# A two-helix minibinder against soluble cytochrome b562

The binder covered a largely helical surface on soluble cytochrome b562 from Methylococcaceae. One part, near the target's N terminus, offered hydrophobic side chains mixed with threonine and serine. The other was rich in arginine, with glutamates and amide side chains among the positive charges.

Target sequence: MIVMNSFKNALVSLTMAATLFTASTSAFSKPVGEEAVKTAVESTIASLEQAVGMLEKGEDNAAVSKVIGTARQQQKEFRFEVTERQRQRAVNTMVKAQADLKSGNMQPAEQNLRESLASFKEMKAIYDKTH

Starting binder sequence: SNEEIIILIDEIFQLLYDIIIAINNAIVDAADDDDDDDDDDDDDDDIEYTMQYAAQRLYEIQQLIILLLA

Computed backbone of the complex, before any changes:
Amino acid sequence: MIVMNSFKNALVSLTMAATLFTASTSAFSKPVGEEAVKTAVESTIASLEQAVGMLEKGEDNAAVSKVIGTARQQQKEFRFEVTERQRQRAVNTMVKAQADLKSGNMQPAEQNLRESLASFKEMKAIYDKTH
Amino acid sequence: SNEEIIILIDEIFQLLYDIIIAINNAIVDAADDDDDDDDDDDDDDDIEYTMQYAAQRLYEIQQLIILLLA
């Protein structure tokens, strides 16, 4: 099985390279304290709730988008491995909500904003179970 | 079994999607028109964290490929 052995060797090499890459990048990122992580998710939820409220009142789309932008910055410190996939997808949903607001697509904008808010509330609930 | 193989393949595609989403989020964030950003060190740390996330997902993909070939 020469082709299979060569393929397995290539995969082992890639795995070793990816492992070394992961270890190196881990040494460069700053640790985030537990208080900062909790503050980040709470602040993100508060900003997203504010944005929903502004949308419900019919406030200017640019103003709503700016509050969503604040939430996007605040969530960066919510570094919790268990929910990291969910965090990245929720950020993408916030970006979509902002694009919808810019395009005047109000129903998708509200749907995406509420979806992202619900996601961060779920992430906080998961975080609180272990902290 | 065929069901196990399908599950592994599906998980590989989910991990690829995770990487794409994370990279896109980072690109959009870097492209944001925020001229009053004085926390450049925080931006660099977020980029490094995103790269760690992507590398970990790549590692997981490679482990799943090994299982498929076993």

The 70-residue binder laid its first helix along the arginine-rich region, and its second helix reached both regions. An aspartate-rich stretch joined them. Each mutant was made from the running best and compared with it. All structures were computer models, and effects on binding were predicted from them rather than measured.

## The first helix and the surface around target Gln88

Ala22→Val, in the first helix, gave predicted binding about equivalent to that of the starting design, which remained the running best. Both side chains rested against target Gln88, suggesting room for valine's extra methyl groups but little use for them.

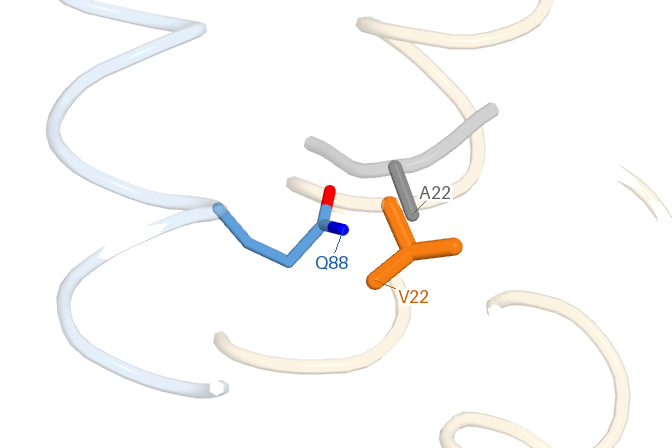
Ala22→Val beside target Gln88, with the old side chain in gray, the new one in orange and target residues in blue. These views use one predicted model apiece and draw its polar contacts as dashes; the discussion ignores those that don't recur across predictions.

Ile21→Thr + Asn25→Gln + Asp46→Glu was highly unfavorable for predicted binding. Binder Ile21 and Asn25 had met target Gln88 and Asn92, while Asp46, in the binder's second helix, had touched target Lys76. The mutant could not be placed reliably on the target, and no single substitution could be blamed.

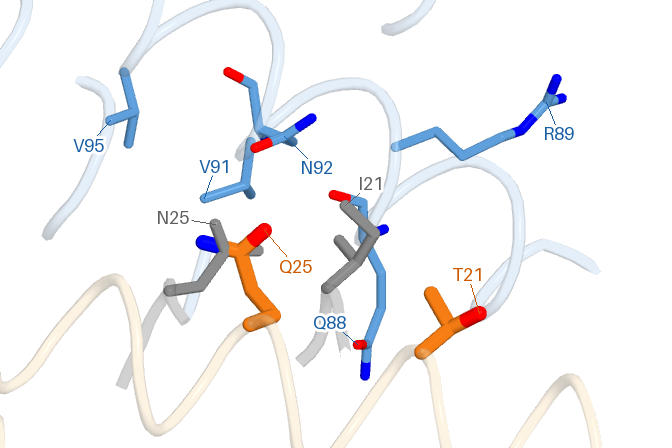
Ile21→Thr and Asn25→Gln near target Gln88, Val91 and Asn92.

Asn25→Ala alone was classed as strongly affinity-reducing in the prediction. The asparagine had hydrogen-bonded to both the backbone and side chain of target Gln88 while lying against target Val91 and Asn92. Alanine's methyl group cannot form such bonds, and no dependable binding arrangement emerged, suggesting that the amide anchored this helix.

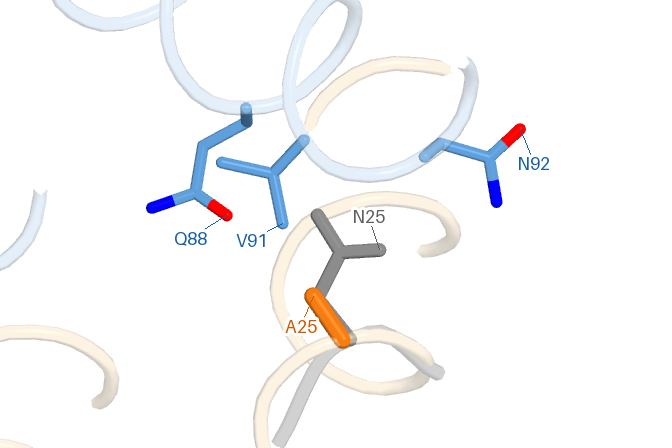
Asn25→Ala laid onto the earlier design's pose, with target Gln88, Val91 and Asn92.

With Val28→Phe, near the end of the first helix, the binder was predicted to hold the target more loosely. The ring kept valine's contact with target Val95, but other contacts disappeared, including binder Tyr49's hydrogen bond to target Glu84. The added bulk may have shifted the binder.

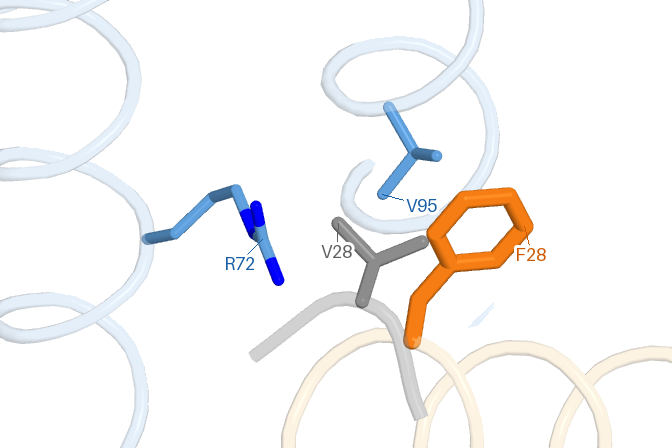
Val28→Phe with target Arg72 and Val95.

## The second helix and its neighbors

Gln52→Met, in the second helix, produced about the same predicted binding as the running best and was not kept. Either residue lay against target Thr25, so the glutamine's amide appeared dispensable.

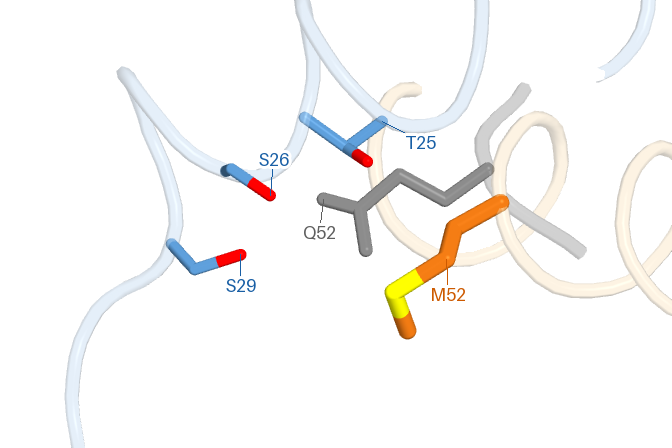
Gln52→Met beside target Thr25, Ser26 and Ser29.

Ala22→Gln + Glu48→His + Gln56→Met, spanning both helices, was predicted to be very unfavorable for binding. Binder residue 22 still touched target Gln88, and residue 56 still lacked a steady partner. Binder His48 met target Ala27 and Ser29, whereas the glutamate had met target Phe28. Binder Arg57 also came close to target Arg85, a potentially repulsive pairing, although the cause of the decline was not isolated.

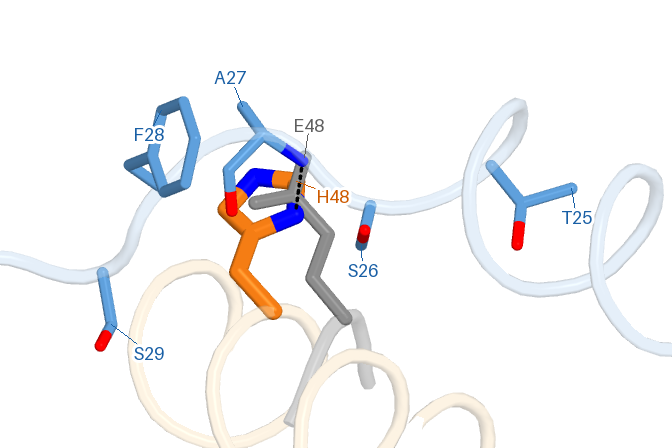
Glu48→His near target Ala27, Phe28 and Ser29.

The prediction classed Asp41→Ser + Tyr53→Arg + Arg57→Lys, all in the second helix, as sharply affinity-reducing. Binder Asp41 had only grazed target Lys30 and binder Arg57 had no steady partner, but the tyrosine had rested against target Glu84 and Gln88. Trading that ring for a positive charge near the target's arginines may have hurt, though the modelled complex was too uncertain to tell.

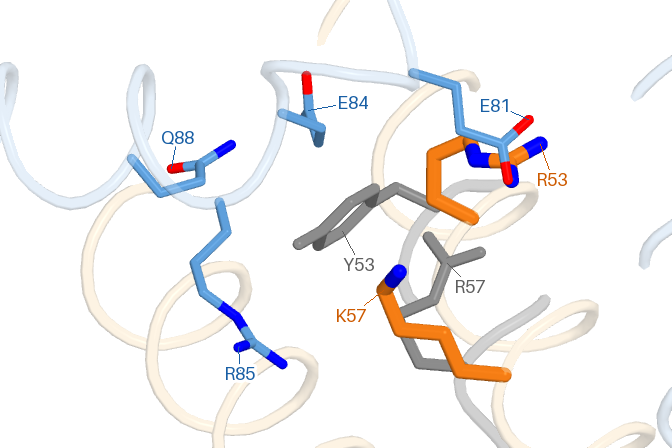
Tyr53→Arg and Arg57→Lys with target Glu81, Glu84, Arg85 and Gln88.

Once Leu15→Asp + Ile21→Tyr + Gln62→Phe was introduced, predicted binding became far looser. In the first helix, Leu15 had brushed target Arg85 and Ile21 had fitted against target Gln88 and Asn92. In the second, Gln62 had met target Thr15. The new rings might have crowded these sites, but there was no trustworthy pose in which to check.

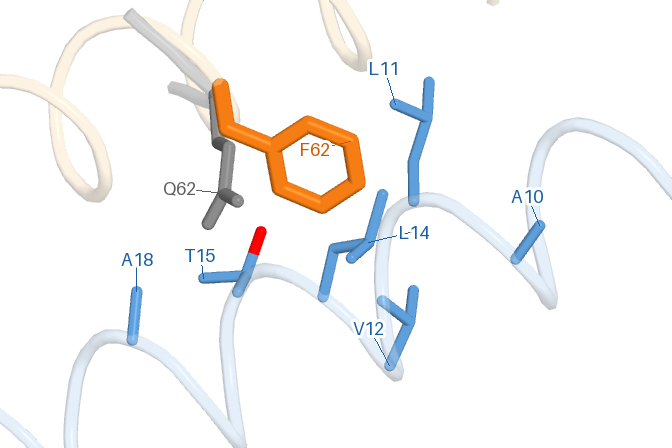
Gln62→Phe laid onto the earlier design's pose, near target Leu11, Leu14 and Thr15.

Gln52→Thr produced tighter predicted binding and replaced the starting design as the running best. Where glutamine had simply touched target Thr25, threonine formed a hydrogen bond, and binder Gln56 gained contact with target Thr22. A short hydroxyl-bearing side chain plausibly suited this threonine-lined patch in this design, although some contacts elsewhere were lost.

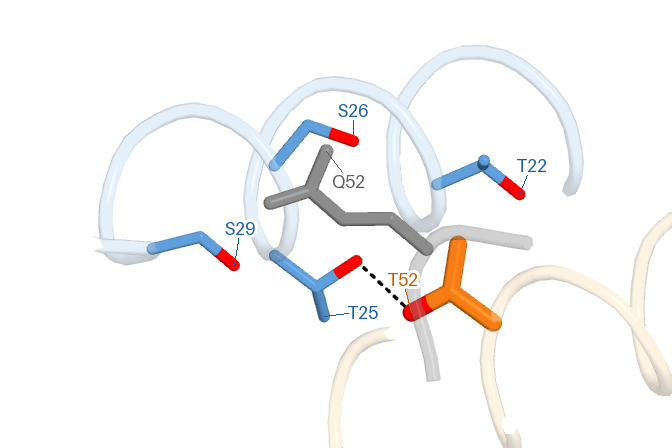
Gln52→Thr among target Thr22, Thr25, Ser26 and Ser29.

Tyr53→Phe + Gln56→Lys + Arg57→Met was favorable for predicted binding and joined Thr52 in the running best. The ring at 53 stayed against target Glu84 and Arg85 and exchanged target Gln88 for Glu81. Binder Lys56 formed a salt bridge to target Glu81 in place of glutamine's contact with target Thr22. Binder Met57 settled against target Arg85, where arginine had made no steady contact. Better charge matching was a likely contributor, but the substitutions were not tested separately.

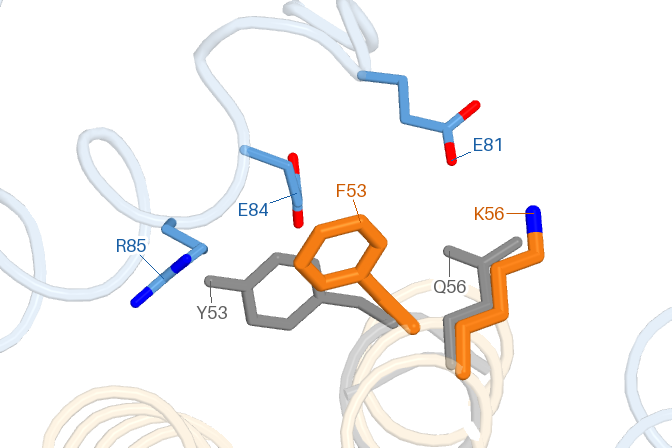
Tyr53→Phe and Gln56→Lys with target Glu81, Glu84 and Arg85, the old binder laid onto the new pose.

## The helical faces and the connecting loop

Ala22→Tyr, back in the first helix, was predicted to be strongly affinity-reducing. Tyrosine still touched target Gln88, but binder Thr50 lost its hydrogen bond to that residue, and the second helix lost contacts with target Ala18 and Thr22. These losses alone need not explain so large a drop; the rigid ring may simply have fitted poorly.

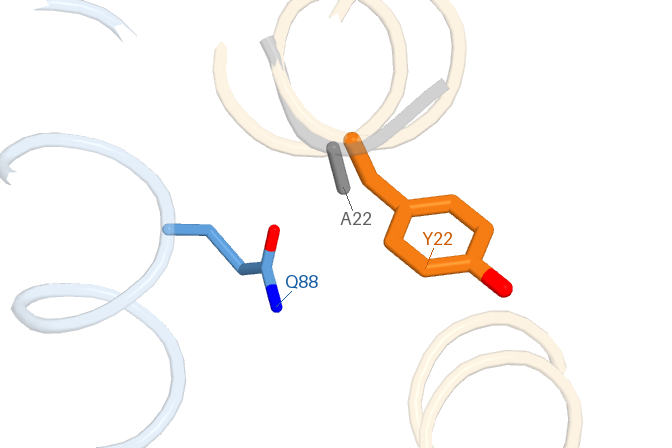
Ala22→Tyr beside target Gln88.

With Asp37→Glu in the loop, the binder was expected to bind much as before, and the running best stood. Neither residue had a steady target partner, and the charge was conserved. Binder Thr52 and Ala55 lost their respective contacts with target Thr22 and Ala18, apparently at little cost.

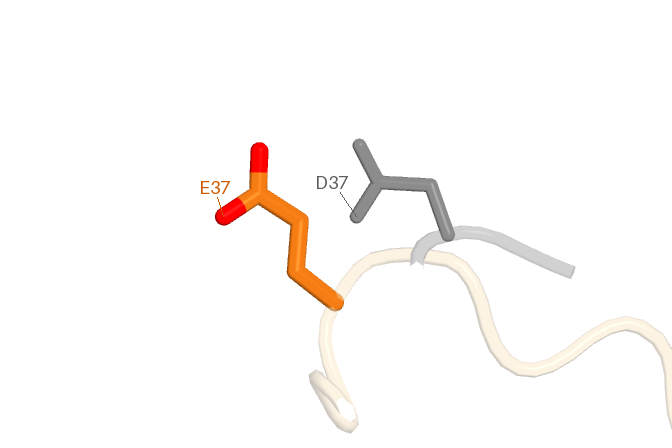
Asp37→Glu, the old binder laid onto the new pose, with no target residue close enough to draw.

The reversal Thr52→Gln gave predicted binding about equal to that of the running best, which kept its threonine. Glutamine lay against target Thr25 and Ser26, giving up the hydrogen bond to target Thr25 and the contact with target Thr22. Threonine's earlier advantage therefore seemed to depend on its neighbors, which had since changed.

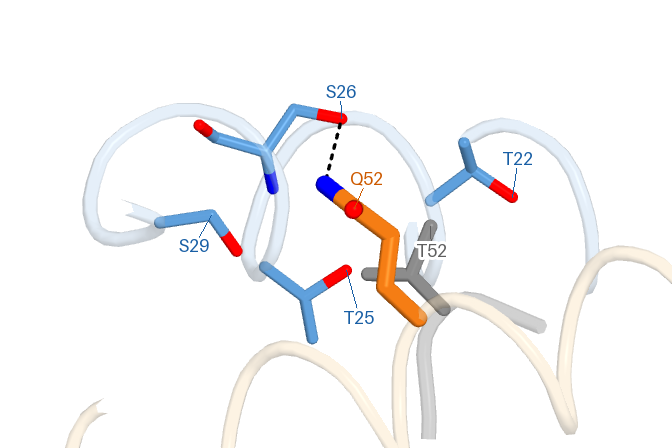
Thr52→Gln with target Thr22, Thr25, Ser26 and Ser29.

Ala31→Glu, at the end of the first helix, was neutral for predicted binding and was not carried forward. Neither side chain engaged the target consistently, so the added charge presumably had nothing to pair with.

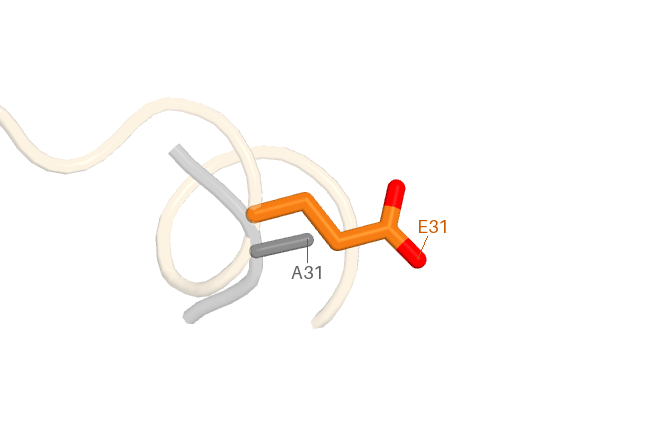
Ala31→Glu, with no target residue near enough to show.

Glu4→Ile + Ala26→Leu + Thr52→Gln was computed to be affinity-neutral, leaving the running best unchanged. First-helix positions 4 and 26 had no steady target contact before or after. Binder Gln52 still touched target Thr22 and hydrogen-bonded to target Ser26 instead of Thr25, suggesting that this patch offered alternative polar partners.

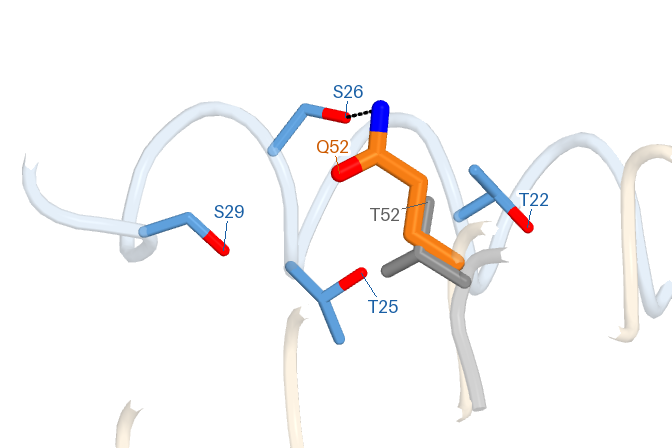
Thr52→Gln near target Thr22, Thr25 and Ser26.

## The central contacts and the acidic stretch

With Asn25→His, the binder was predicted to bind more loosely. Histidine kept a hydrogen bond to the side chain of target Gln88 and contact with target Val91, but lost the backbone hydrogen bond and the contact with target Asn92. Its polar ring seemed to reproduce only part of asparagine's geometry.

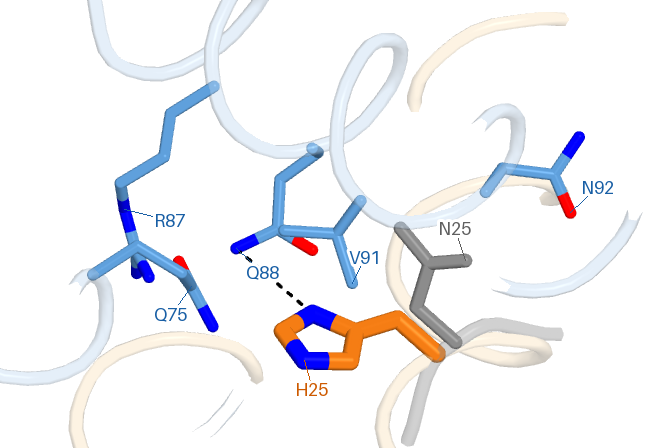
Asn25→His with target Gln88, Val91 and Asn92.

Phe53→Trp produced looser predicted binding than the running best. The larger ring stayed against target Glu84 and Arg85 but no longer touched target Glu81, and binder Thr50 lost its hydrogen bond to target Gln88. The site probably accommodated a single ring better than a fused pair.

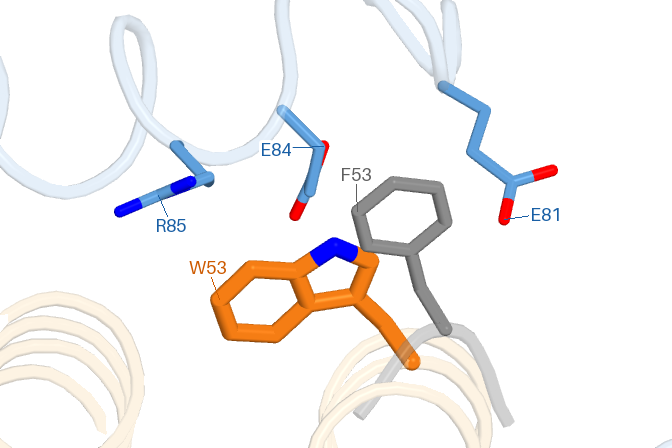
Phe53→Trp among target Glu81, Glu84 and Arg85.

Ala31→Glu + Asp45→Glu + Ile66→Ser was unfavorable for predicted binding. Asp45, early in the binder's second helix, had touched target Lys30 and made a backbone hydrogen bond with target Arg79, whereas glutamate only skimmed that arginine. Binder positions 31 and 66 had no steady partners, and Ala31→Glu alone had been neutral. The longer acid at 45 was thus the likeliest cause, though serine might also have weakened the helix.

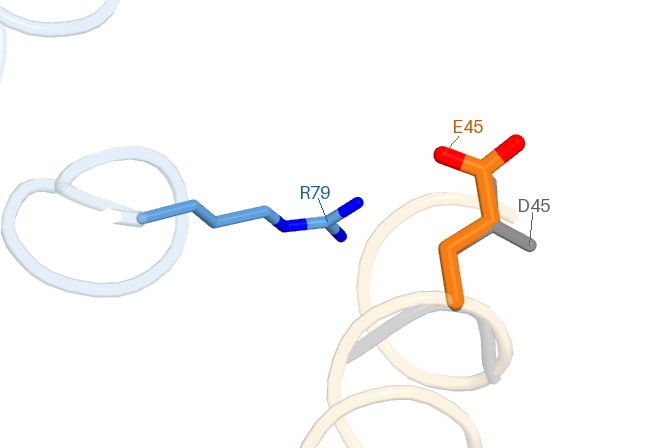
Asp45→Glu beside target Arg79, the old binder laid onto the new pose.

Ala22→Met + Asn24→Asp + Asp46→Asn was classed as affinity-neutral in the prediction and was not kept. Flexible methionine preserved the contact with target Gln88. Binder Asp24 hydrogen-bonded to target Asn92, which asparagine had scarcely reached, while binder Asn46 stayed against target Lys76 but lost the salt bridge to target Arg87. The gain and loss may have cancelled.

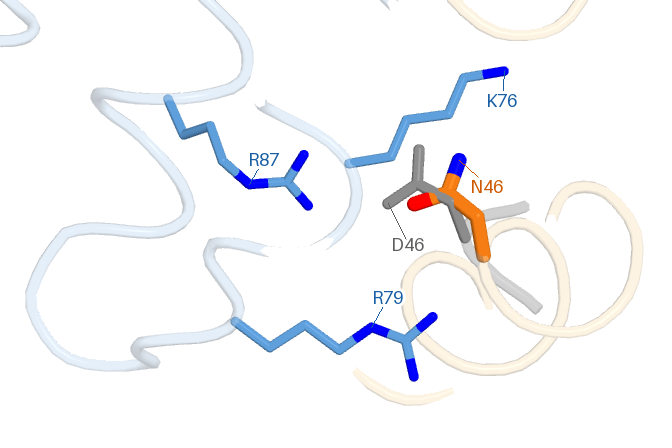
Asp46→Asn with target Lys76, Arg79 and Arg87.

## The whole interface

The best design overall carried Gln52→Thr + Tyr53→Phe + Gln56→Lys + Arg57→Met. Its predicted binding was far better than the starting design's, and its interface was modelled with confidence.

Final binder sequence: SNEEIIILIDEIFQLLYDIIIAINNAIVDAADDDDDDDDDDDDDDDIEYTMTFAAKMLYEIQQLIILLLA

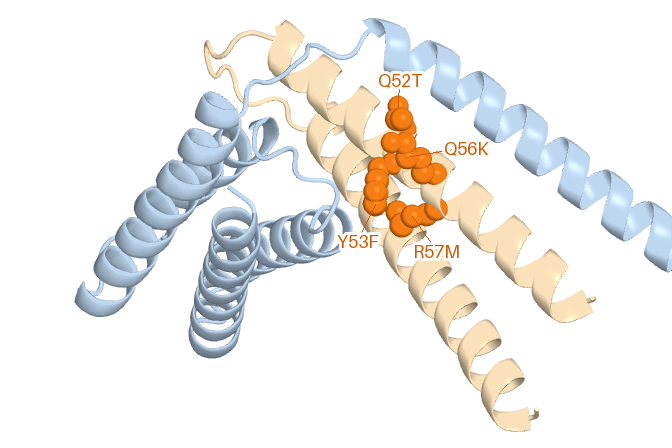
The final complex, with the target in pale blue, the binder in pale orange and side chains that differ from the start as orange spheres.

On the binder's first helix, the predictions favored asparagine at 25, hydrogen-bonded to the backbone and side chain of target Gln88 and flanked by aliphatic Ile21 and Val28. The best design also retained binder aspartates 18, 29, 32, 43 and 46 opposite the target's arginines and Lys76, although their individual importance was not established.

On the second helix, the predictions favored a combination: a single aromatic ring at 53, a positive charge at 56 for target Glu81, and an uncharged, flexible side chain at 57 against target Arg85. Threonine suited position 52, though glutamine did about as well once that combination was present.

The predictions argued against alanine or histidine at binder position 25, and against tyrosine at 22, phenylalanine at 28 and tryptophan at 53. Arginine at 53 and glutamate at 45 were suspect, but only from combined substitutions. Mutants that changed only a residue away from the interface offered no predicted gain.